# Replacements in an antibody against dual specificity protein phosphatase 2

The antibody Fv covers a patch of helices, strand and loops on the rhodanese domain of human dual specificity protein phosphatase 2, where nonpolar side chains lie beside charged ones.

Target: EAERTLLLDCRPFLAFCRRHVRAARPVPWNALLRRRARGPPAAVLACLLPDRALRTRLVRGELARAVVLDEGSASVAELRPDSPAHVLLAALLHETRAGPTAVYFLRGGFDGFQGCCPDLCS

Starting design: VH: QVQLVQSGAEVKKPGASVKVSCKASGYTFTFSLMHWVRQAPGQGLEWVGWISWKDGNTFYAQKFRGRVTMTRDTSISTAYMELSRLRSDDTAVYYCARDDLVYIEDALAYWGRGTLVTVSS VL: QAVLTQPPSVSGAPGQRVTISCTGSSSKNGFFLHIHWYQQLPGTAPKLLIYGDNERPSGVPDRFSGSKSGTSASLAITGLQAEDEADYYCQSFDFSGRVYVFGGGTQLTVL

The two are predicted to dock like this:
Amino acid sequence: EAERTLLLDCRPFLAFCRRHVRAARPVPWNALLRRRARGPPAAVLACLLPDRALRTRLVRGELARAVVLDEGSASVAELRPDSPAHVLLAALLHETRAGPTAVYFLRGGFDGFQGCCPDLCS
Amino acid sequence: QVQLVQSGAEVKKPGASVKVSCKASGYTFTFSLMHWVRQAPGQGLEWVGWISWKDGNTFYAQKFRGRVTMTRDTSISTAYMELSRLRSDDTAVYYCARDDLVYIEDALAYWGRGTLVTVSS
Amino acid sequence: QAVLTQPPSVSGAPGQRVTISCTGSSSKNGFFLHIHWYQQLPGTAPKLLIYGDNERPSGVPDRFSGSKSGTSASLAITGLQAEDEADYYCQSFDFSGRVYVFGGGTQLTVL
């Protein structure tokens, strides 16, 4: 249910701290990680999801869904290839391809979500 | 209900340009993209590109870059696709298509009826 | 360049089950997001039939179903009816190229 859905917030950490979707996890992103996030998908995922237990559950297919959001992109098609959301989605899609976990992008990001569902933000 | 009403059929000579319109009515998902997809006679579907309803940003398939321009006018809920330097192999039905179905899906849920563009000497 | 491959045609008798495959090329960054399916009846625009690999929009009979495993997807039609005679297309988003890709289409004939 909620524990089977992983919600990943690619906004800057300070924006996450101001307000975020309940149960979302912040994704680390900085210039150093951007350079290191060009390697194999498993290494990229390790950089962006440092929680080893969570990453293991994800790779083993123990989660039903992984949902990625950013500030307000309307579609995955608008993501710059070097953006954290694009990099994370590419790694997630690769690492979950053999299992049942479905990977999604939240259209409209946090801005869209808080406009329609403010009660689910904290 | 969402309806996409397209402009009528066009006959053009090689080298000309054509501009097809697509008027949307009903609810509009703020973050939707308007796609253009074409289908030559007897052939499959070919994606041309999209325009963002929100900000007018565009992205075109490599094959059409330099010849296609997509615009929209939010005041009349209408998207446009213009294709220049037409060739006979541009003869096709041109569809507009949009996704208003769900926040996390990018499926093309709504389609116009198509605009036949015929390019002949 | 990413490609979705479908058989050019399939056929079945009324009441039977048919499947239509959709296979994507793979690469490091060439994974497709979700597979969607469209039905195109003769002389009409495509209609969304299945989205998100296996979801049916309202109004689509439950004899249509979708599935996905790895880079392969399948549309199944059970209880085949004459009105199911149409062209069927799979479609997805090629993440590496940032382009939308349609399969070549499958012509379904009801015998």
């Amino acid at each position: 249910e909620a524990e089977r859905t992983l919600l990943l917030d690619c906004r800057p950490f300070l924006a996450f701290c101001r307000r975020h979707v309940r149960a979302a996890r912040p994704v680390p992103w900085n210039a150093l990680l951007r350079r290191r996030a060009r390697g194999p998908p498993a290494a990229v995922l390790a950089c962006l999801l440092p929680d080893r237990a969570l990453r293991t559950r994800l790779v083993r297919g123990e989660l039903a869904r992984a949902v990625v959001l950013d500030e307000g992109s309307a579609s995955v098609a608008e993501l710059r290839p070097d953006s954290p959301a694009h990099v994370l989605l590419a790694a997630l899609l690769h690492e979950t391809r053999a299992g049942p976990t479905a990977v999604y992008f939240l259209r409209g990001g946090f801005d869209g979500f808080q406009g329609c569902c403010p009660d689910l933000c904290s | 209900q969402v309806q996409l009403v397209q402009s009528g059929a066009e006959v053009k000579k090689p080298g000309a340009s054509v501009k097809v319109s697509c008027k949307a009515s009903g609810y509009t998902f703020t973050f939707s993209l308007m796609h253009w997809v074409r289908q030559a006679p007897g052939q499959g579907l070919e994606w041309v590109g999209w325009i963002s309803w929100k900000d007018g940003n565009t992205f075109y398939a490599q094959k059409f870059r330099g010849r296609v321009t997509m615009t929209r006018d939010t005041s009349i809920s209408t998207a446009y696709m213009e294709l220049s330097r037409l060739r006979s192999d541009d003869t096709a039905v041109y569809y507009c298509a949009r996704d208003d179905l769900v926040y996390i899906e990018d499926a093309l849920a709504y389609w116009g009826r198509g605009t036949l563009v015929t390019v002949s000497s | 360049q990413a490609v979705l491959t479908q058989p050019p045609s399939v056929s079945g008798a009324p009441g039977q089950r048919v499947t239509i495959s959709c296979t994507g090329s793979s690469s490091k960054n060439g994974f497709f997001l979700h597979i969607h399916w469209y039905q195109q009846l003769p002389g009409t625009a495509p209609k969304l039939l299945i989205y998100g690999d296996n979801e049916r929009p309202s109004g689509v009979p439950d004899r249509f179903s979708g599935s996905k495993s790895g880079t392969s997807a399948s549309l199944a039609i059970t209880g085949l009816q004459a009105e199911d005679e149409a062209d069927y297309y799979c479609q997805s988003f090629d993440f590496s190229g940032r382009v939308y890709v349609f399969g070549g289409g499958t012509q379904l004939t009801v015998l």

Numbering runs sequentially along each chain. The target's helical surface includes Val76 to Glu78, His86, Leu89, Ala90 and Leu93, while its strand carries Tyr104 and leads toward Arg107 in a loop.

All structures and outcomes here are computed predictions, not assay results. Each variant is built from the running best, initially the starting design, and only improvements carry forward.

## 1. Light-chain F31Y+Y100L

Imagine the starting design with light-chain F31Y+Y100L. How would its affinity compare?

Result: Lower predicted affinity. Originally, light-chain Phe31 rests against target Leu93 and His94, and light-chain Tyr100 against target Ala77. The variant cannot be placed reliably on the target, so its contacts offer no explanation.

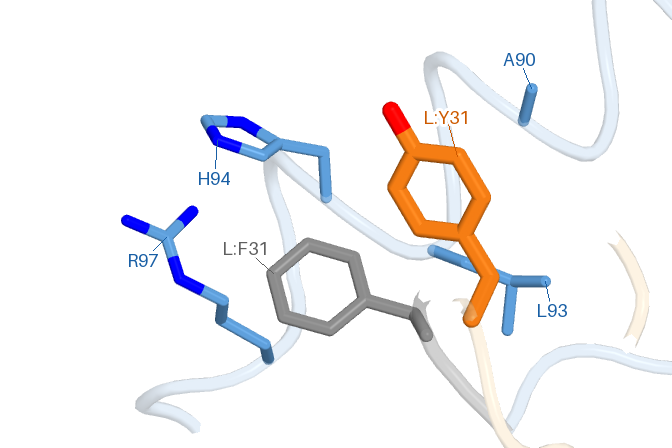
Light-chain F31Y beside target Ala90, Leu93, His94 and Arg97, with the old side chain gray, the new orange and the target blue. The close-ups each come from a single predicted structure, whose polar contacts are dashed; some don't hold up in repeat predictions, and the text doesn't count them.

## 2. Heavy-chain E105D + light-chain F32I

Does this variant bind more tightly than the running best?

Result: No, about as tightly, by prediction. The shorter aspartate keeps a backbone hydrogen bond with target Arg107 but leaves Tyr104. The light-chain isoleucine gives up only a glancing contact with target Leu93.

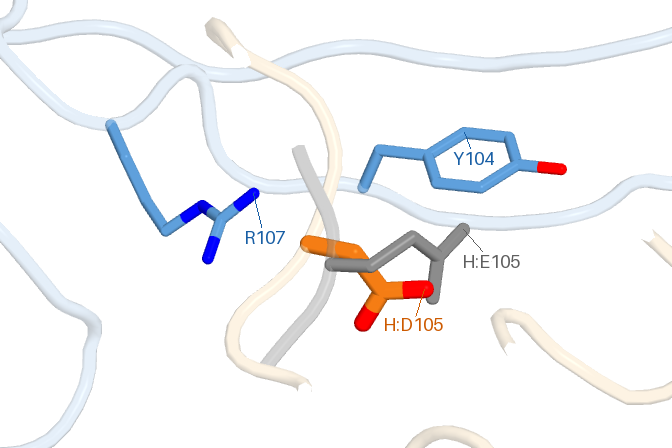
Heavy-chain E105D with target Tyr104 and Arg107.

## 3. Heavy-chain L101P + light-chain F31L

What happens to affinity when these replacements are introduced?

Result: Predicted affinity rises, and both carry forward. Light-chain Leu31 retains target Leu93 and His94 and adds Ala90, perhaps fitting the helix better than a flat ring. Heavy-chain Pro101 grazes target Arg107, where leucine has no lasting contact, and may stiffen its loop. Either could be responsible.

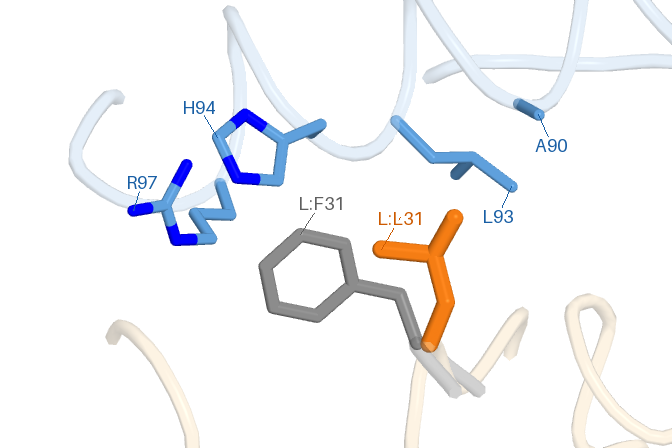
Light-chain F31L with target Ala90, Leu93, His94 and Arg97.

## 4. Heavy-chain F31D + light-chain F95Q

Is this pair harmful or helpful?

Result: Neither, the prediction suggests. Like phenylalanine, light-chain Gln95 covers target His86, Leu89, Ala90 and Leu93. Its added hydrogen bonds to His86 may merely repay the cost of burying a polar group. Heavy-chain position 31 stays peripheral.

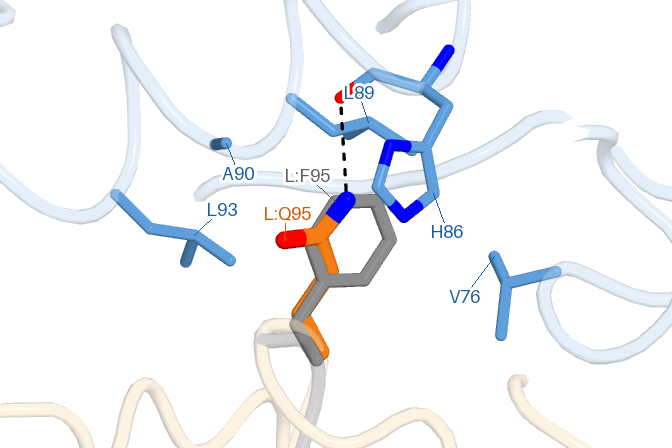
Light-chain F95Q with target His86, Leu89, Ala90 and Leu93.

## 5. Heavy-chain I104V+E105D

Would you say these replacements weaken or strengthen the grip?

Result: Neither, the modelled grip is essentially unchanged. Both side chains shorten but keep their chemistry: valine still meets target Tyr104, and aspartate preserves the backbone hydrogen bond with Arg107, despite less packing there.

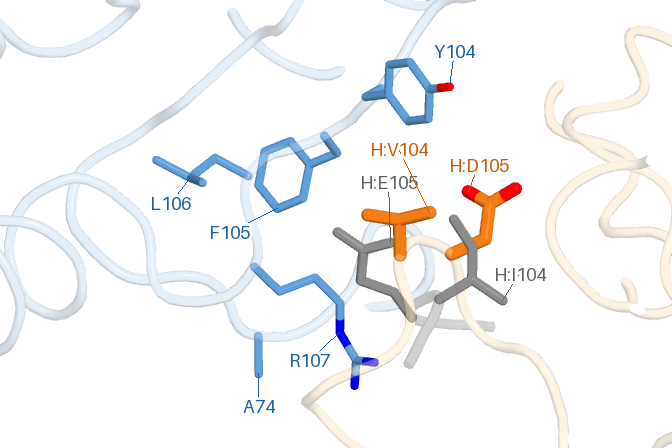
Heavy-chain I104V+E105D with target Ala74 and Tyr104 through Arg107.

## 6. Light-chain F95L

Imagine changing the running best only by light-chain F95L. How would affinity compare?

Result: Much higher predicted affinity, and the replacement is kept. Leucine retains the contacts with target His86, Leu89, Ala90 and Leu93 and adds a backbone hydrogen bond with His86. A smaller side chain that remains nonpolar plausibly lets the loop settle against this helix.

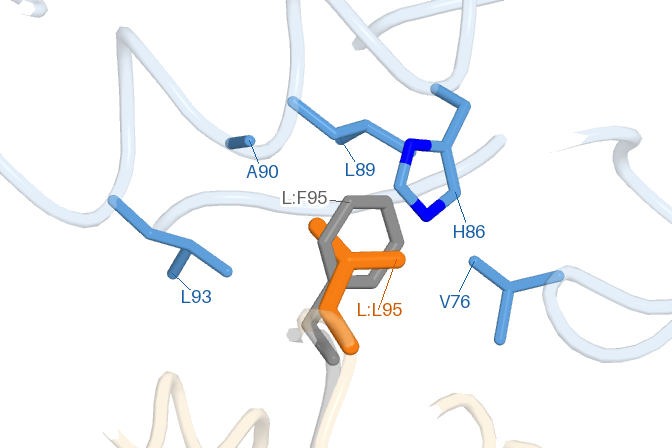
Light-chain F95L with target His86, Leu89, Ala90 and Leu93.

## 7. Heavy-chain W50V

Does the W50V variant bind more tightly?

Result: No, it is predicted to bind less tightly. Tryptophan lies against target Ala77 and Glu78, which valine seems too short to reach. Light-chain Tyr100 also loses its contact with target Ala77.

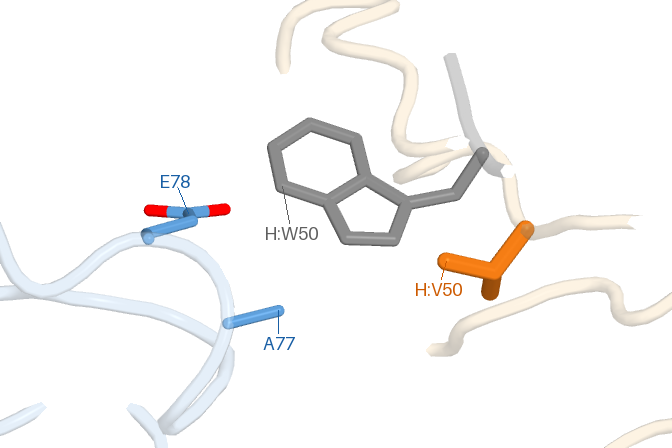
Heavy-chain W50V with target Ala77 and Glu78.

## 8. Heavy-chain E105D

What happens to affinity with E105D alone?

Result: Computed affinity holds steady. Glutamate's packing against target Tyr104 and backbone hydrogen bond with Arg107 give way to faint contacts with Phe105 and Arg107. Its extra reach appears dispensable.

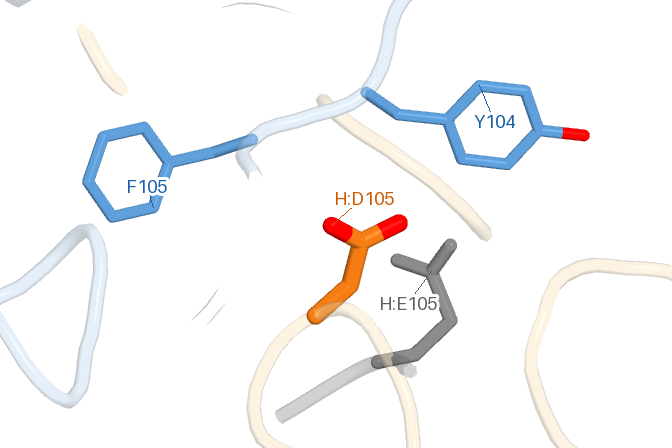
Heavy-chain E105D with target Tyr104 and Phe105.

## 9. Heavy-chain D106L + light-chain L33Y+R98Q

Is this combination harmful or helpful?

Result: Harmful, according to the prediction. Heavy-chain Leu106 meets target Val76, light-chain Tyr33 adds contact with target Tyr104 and a hydrogen bond to the Phe105 backbone, and light-chain Gln98 preserves arginine's contacts. Removing an acid near target Arg107 may outweigh those gains, though no replacement is isolated.

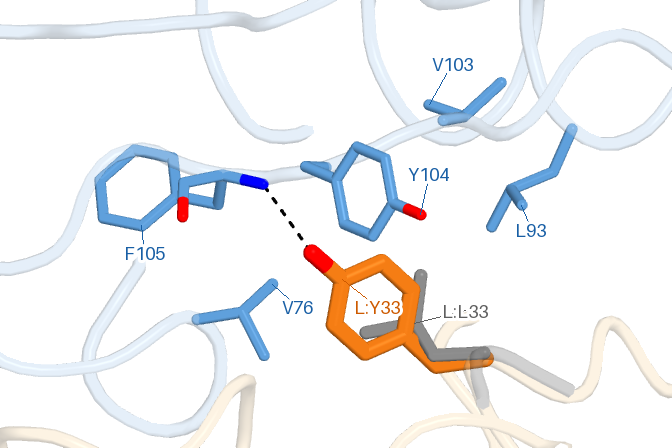
Light-chain L33Y with target Val76, Leu93, Tyr104 and Phe105.

## 10. Heavy-chain F31Y+I104P + light-chain F93Y

Do you expect these replacements to weaken or strengthen the grip?

Result: They slightly strengthen the predicted grip, and all three carry forward. Heavy-chain Tyr31 still skims target Ala74, and light-chain Tyr93 still covers target Val76 and Ala77. Heavy-chain Pro104 leaves target Tyr104 and brushes Phe105 and Arg107. These contacts do not explain the gain.

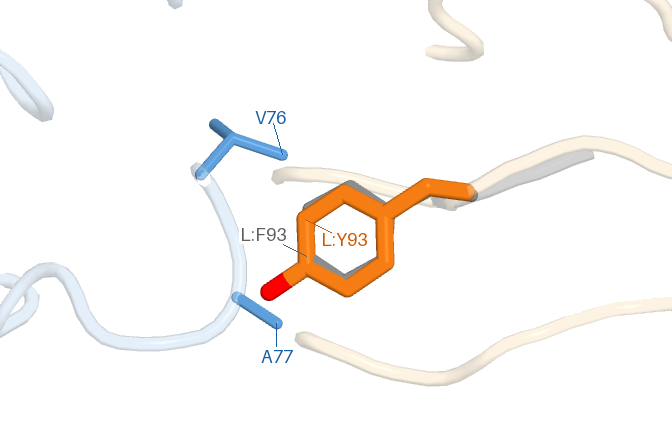
Light-chain F93Y with target Val76 and Ala77.

## 11. Heavy-chain P101W + light-chain H34W+L95F

Picture the running best with these three larger side chains. How would affinity compare?

Result: Much lower predicted affinity. Heavy-chain Trp101 gains packing around target Arg107, but light-chain Trp34 loses histidine's hydrogen bond to the target Val103 backbone. Light-chain Phe95 loses the backbone bond with target His86. That reversal of variant 6 probably contributes.

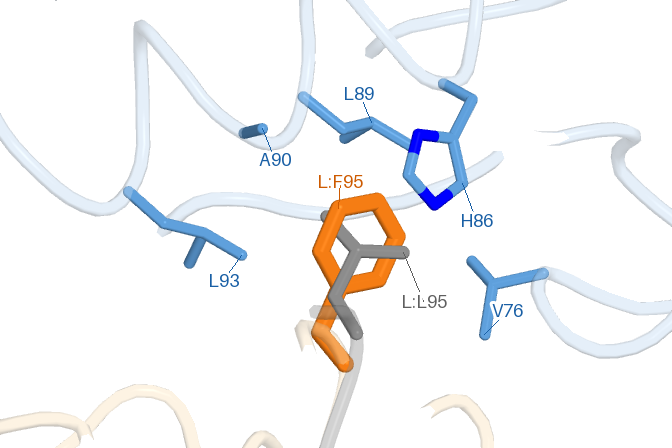
Light-chain L95F with target Val76, His86, Leu89, Ala90 and Leu93.

## 12. Heavy-chain L33I + light-chain H34P

Does this variant bind more tightly than the running best?

Result: No, less tightly, as modelled. Light-chain Pro34 touches target Val103 and Tyr104 but cannot donate histidine's hydrogen bond. Heavy-chain Ile33 trades target Glu78 for Ala74, and heavy-chain Asp106 loses its bonds to target Ser75 and Arg107. Any of these could matter.

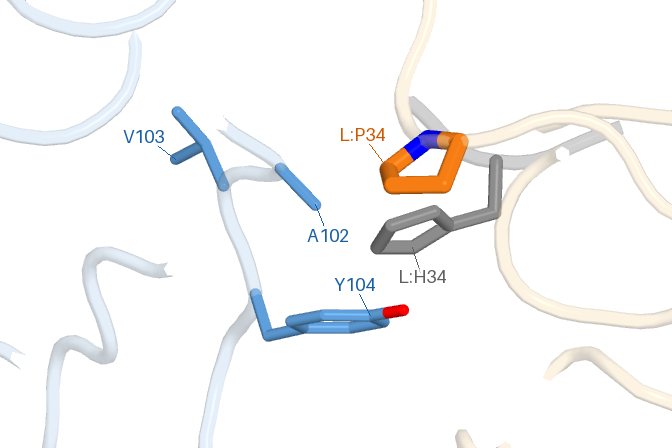
Light-chain H34P with target Ala102, Val103 and Tyr104.

## 13. Heavy-chain E105W+D106W

What happens to affinity when both acids become tryptophan?

Result: Predicted affinity falls sharply. Heavy-chain Trp106 spreads over target Ser75, Val76, Phe105 and Arg107 but forfeits the Arg107 salt bridge. Heavy-chain Trp105 keeps target Tyr104 but loses the backbone bond with Arg107. Added bulk seems a poor substitute for charge pairing.

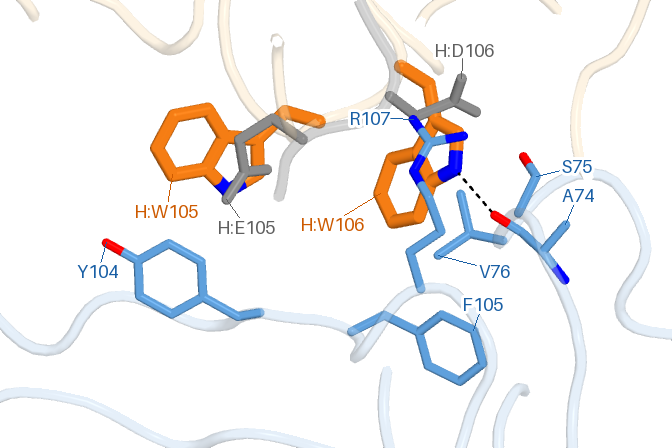
Heavy-chain E105W+D106W with target Ser75, Val76, Tyr104, Phe105 and Arg107.

## 14. Light-chain Y93F

Is removing this hydroxyl harmful or helpful?

Result: Very harmful, the computation suggests. Both rings cover target Val76 and Ala77, so direct contacts do not explain it. Elsewhere, heavy-chain Glu105 and Asp106 lose hydrogen bonds with target Arg107 and Ser75, respectively. The hydroxyl may help position the neighbouring loop in this design.

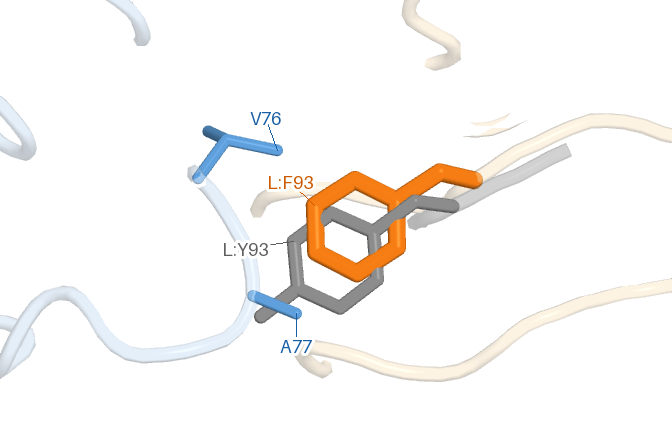
Light-chain Y93F with target Val76 and Ala77.

## 15. Light-chain H34I+R98N

Can you tell whether this pair weakens or strengthens the grip?

Result: It greatly weakens the modelled grip. Light-chain Ile34 lies along target Ala102 to Tyr104 without the hydrogen bond to Val103, while light-chain Asn98 only skims target Pro81, which arginine presses against. The missing bond echoes variants 11 and 12, although it is never tested alone.

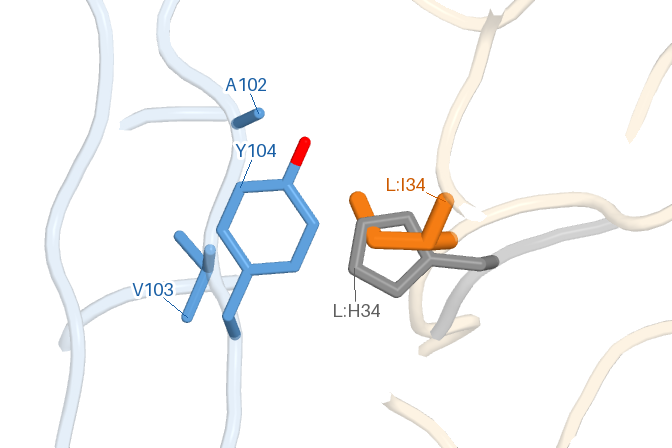
Light-chain H34I with target Ala102, Val103 and Tyr104.

## 16. Heavy-chain S52K + light-chain R98M

Suppose only these two positions change. How would affinity compare?

Result: Comparable predicted affinity. Heavy-chain Lys52 turns a marginal contact with target Glu78 into a salt bridge, and light-chain Met98 maintains the packing against target Pro81. Heavy-chain Leu33 loses contact with target Glu78, so gains and losses may cancel.

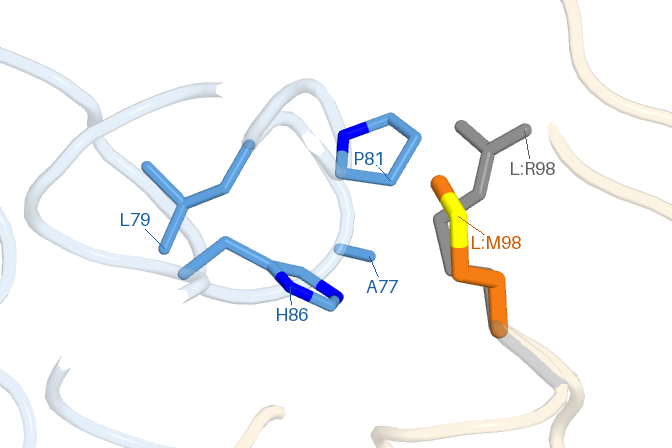
Light-chain R98M with target Ala77, Leu79, Pro81 and His86.

## 17. Heavy-chain S52N + light-chain L31S+Y100L

Does this combination bind more tightly?

Result: No, weaker binding is predicted. Heavy-chain Asn52 gains a hydrogen bond to target Glu78, but light-chain Ser31 surrenders most of leucine's contact with target Ala90, Leu93 and His94. Light-chain Leu100 loses target Ala77. Reduced nonpolar packing is a plausible cause.

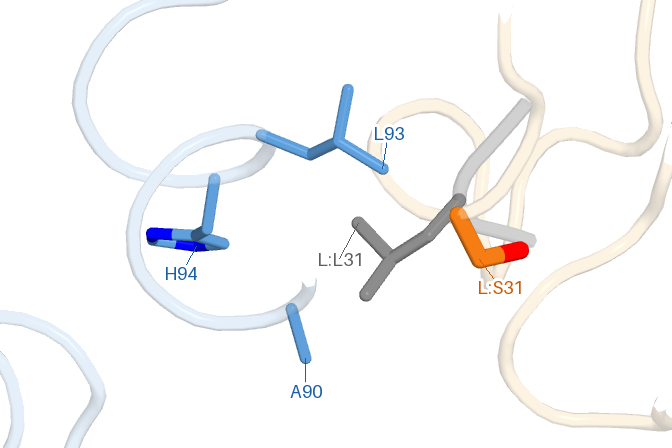
Light-chain L31S with target Ala90, Leu93 and His94.

## 18. Light-chain S26A

What happens to affinity when S26A is introduced?

Result: Predicted affinity holds steady. Serine only grazes target Arg97 and alanine makes no persistent contact, suggesting that this edge position contributes little.

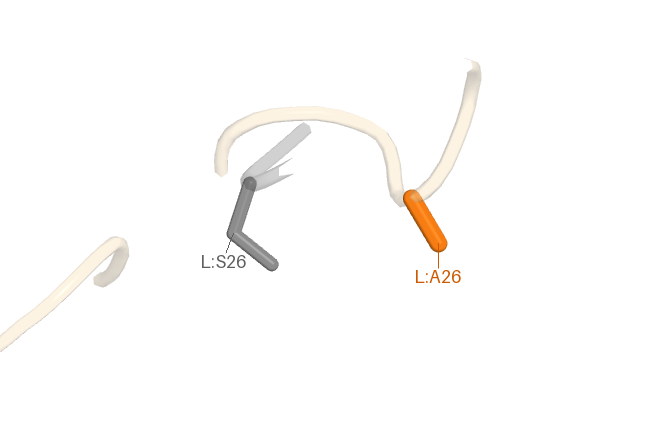
Light-chain S26A, with the old binder overlaid on the new pose and no target residue near enough to draw.

## What the predictions favor

The best design overall is variant 10, predicted to be far better than the start. It carries heavy-chain F31Y+L101P+I104P and light-chain F31L+F93Y+F95L.

Final design: VH: QVQLVQSGAEVKKPGASVKVSCKASGYTFTYSLMHWVRQAPGQGLEWVGWISWKDGNTFYAQKFRGRVTMTRDTSISTAYMELSRLRSDDTAVYYCARDDPVYPEDALAYWGRGTLVTVSS VL: QAVLTQPPSVSGAPGQRVTISCTGSSSKNGLFLHIHWYQQLPGTAPKLLIYGDNERPSGVPDRFSGSKSGTSASLAITGLQAEDEADYYCQSYDLSGRVYVFGGGTQLTVL

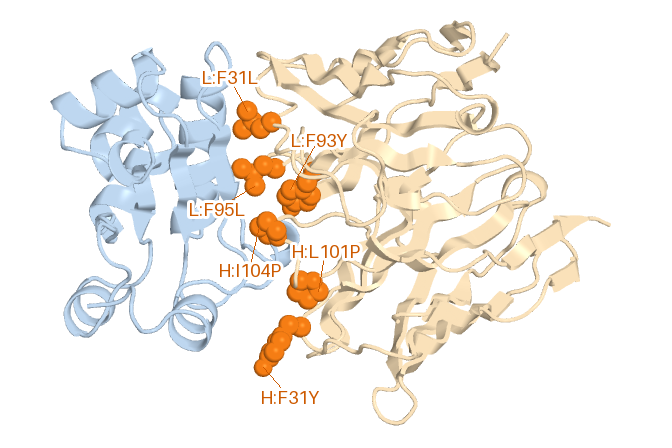
The final complex, with the target pale blue, the binder pale orange and side chains that differ from the start as orange spheres.

Along the target helix from His86 to His94, the predictions favor medium-sized nonpolar side chains: leucine at light-chain 95 and, less certainly, light-chain 31. Around target Val76 and Ala77, they favor aromatic rings. Single replacements support light-chain Tyr93, hydroxyl included, and heavy-chain Trp50, while the case for light-chain Tyr100 rests on combinations.

The target's strand and adjoining loop appear to want polar partners: light-chain His34 bonding to the target Val103 backbone, and heavy-chain Asp99 and Asp106 pairing with target Arg107. This is inferred from contacts and combined replacements.

Heavy-chain 105 accepts either acid, and light-chain 26 tolerates alanine. The predictions argue against phenylalanine at light-chain 93 or 95, shrinking heavy-chain Trp50, and trading the polar partners for hydrophobic bulk, even when that bulk touches more of the target.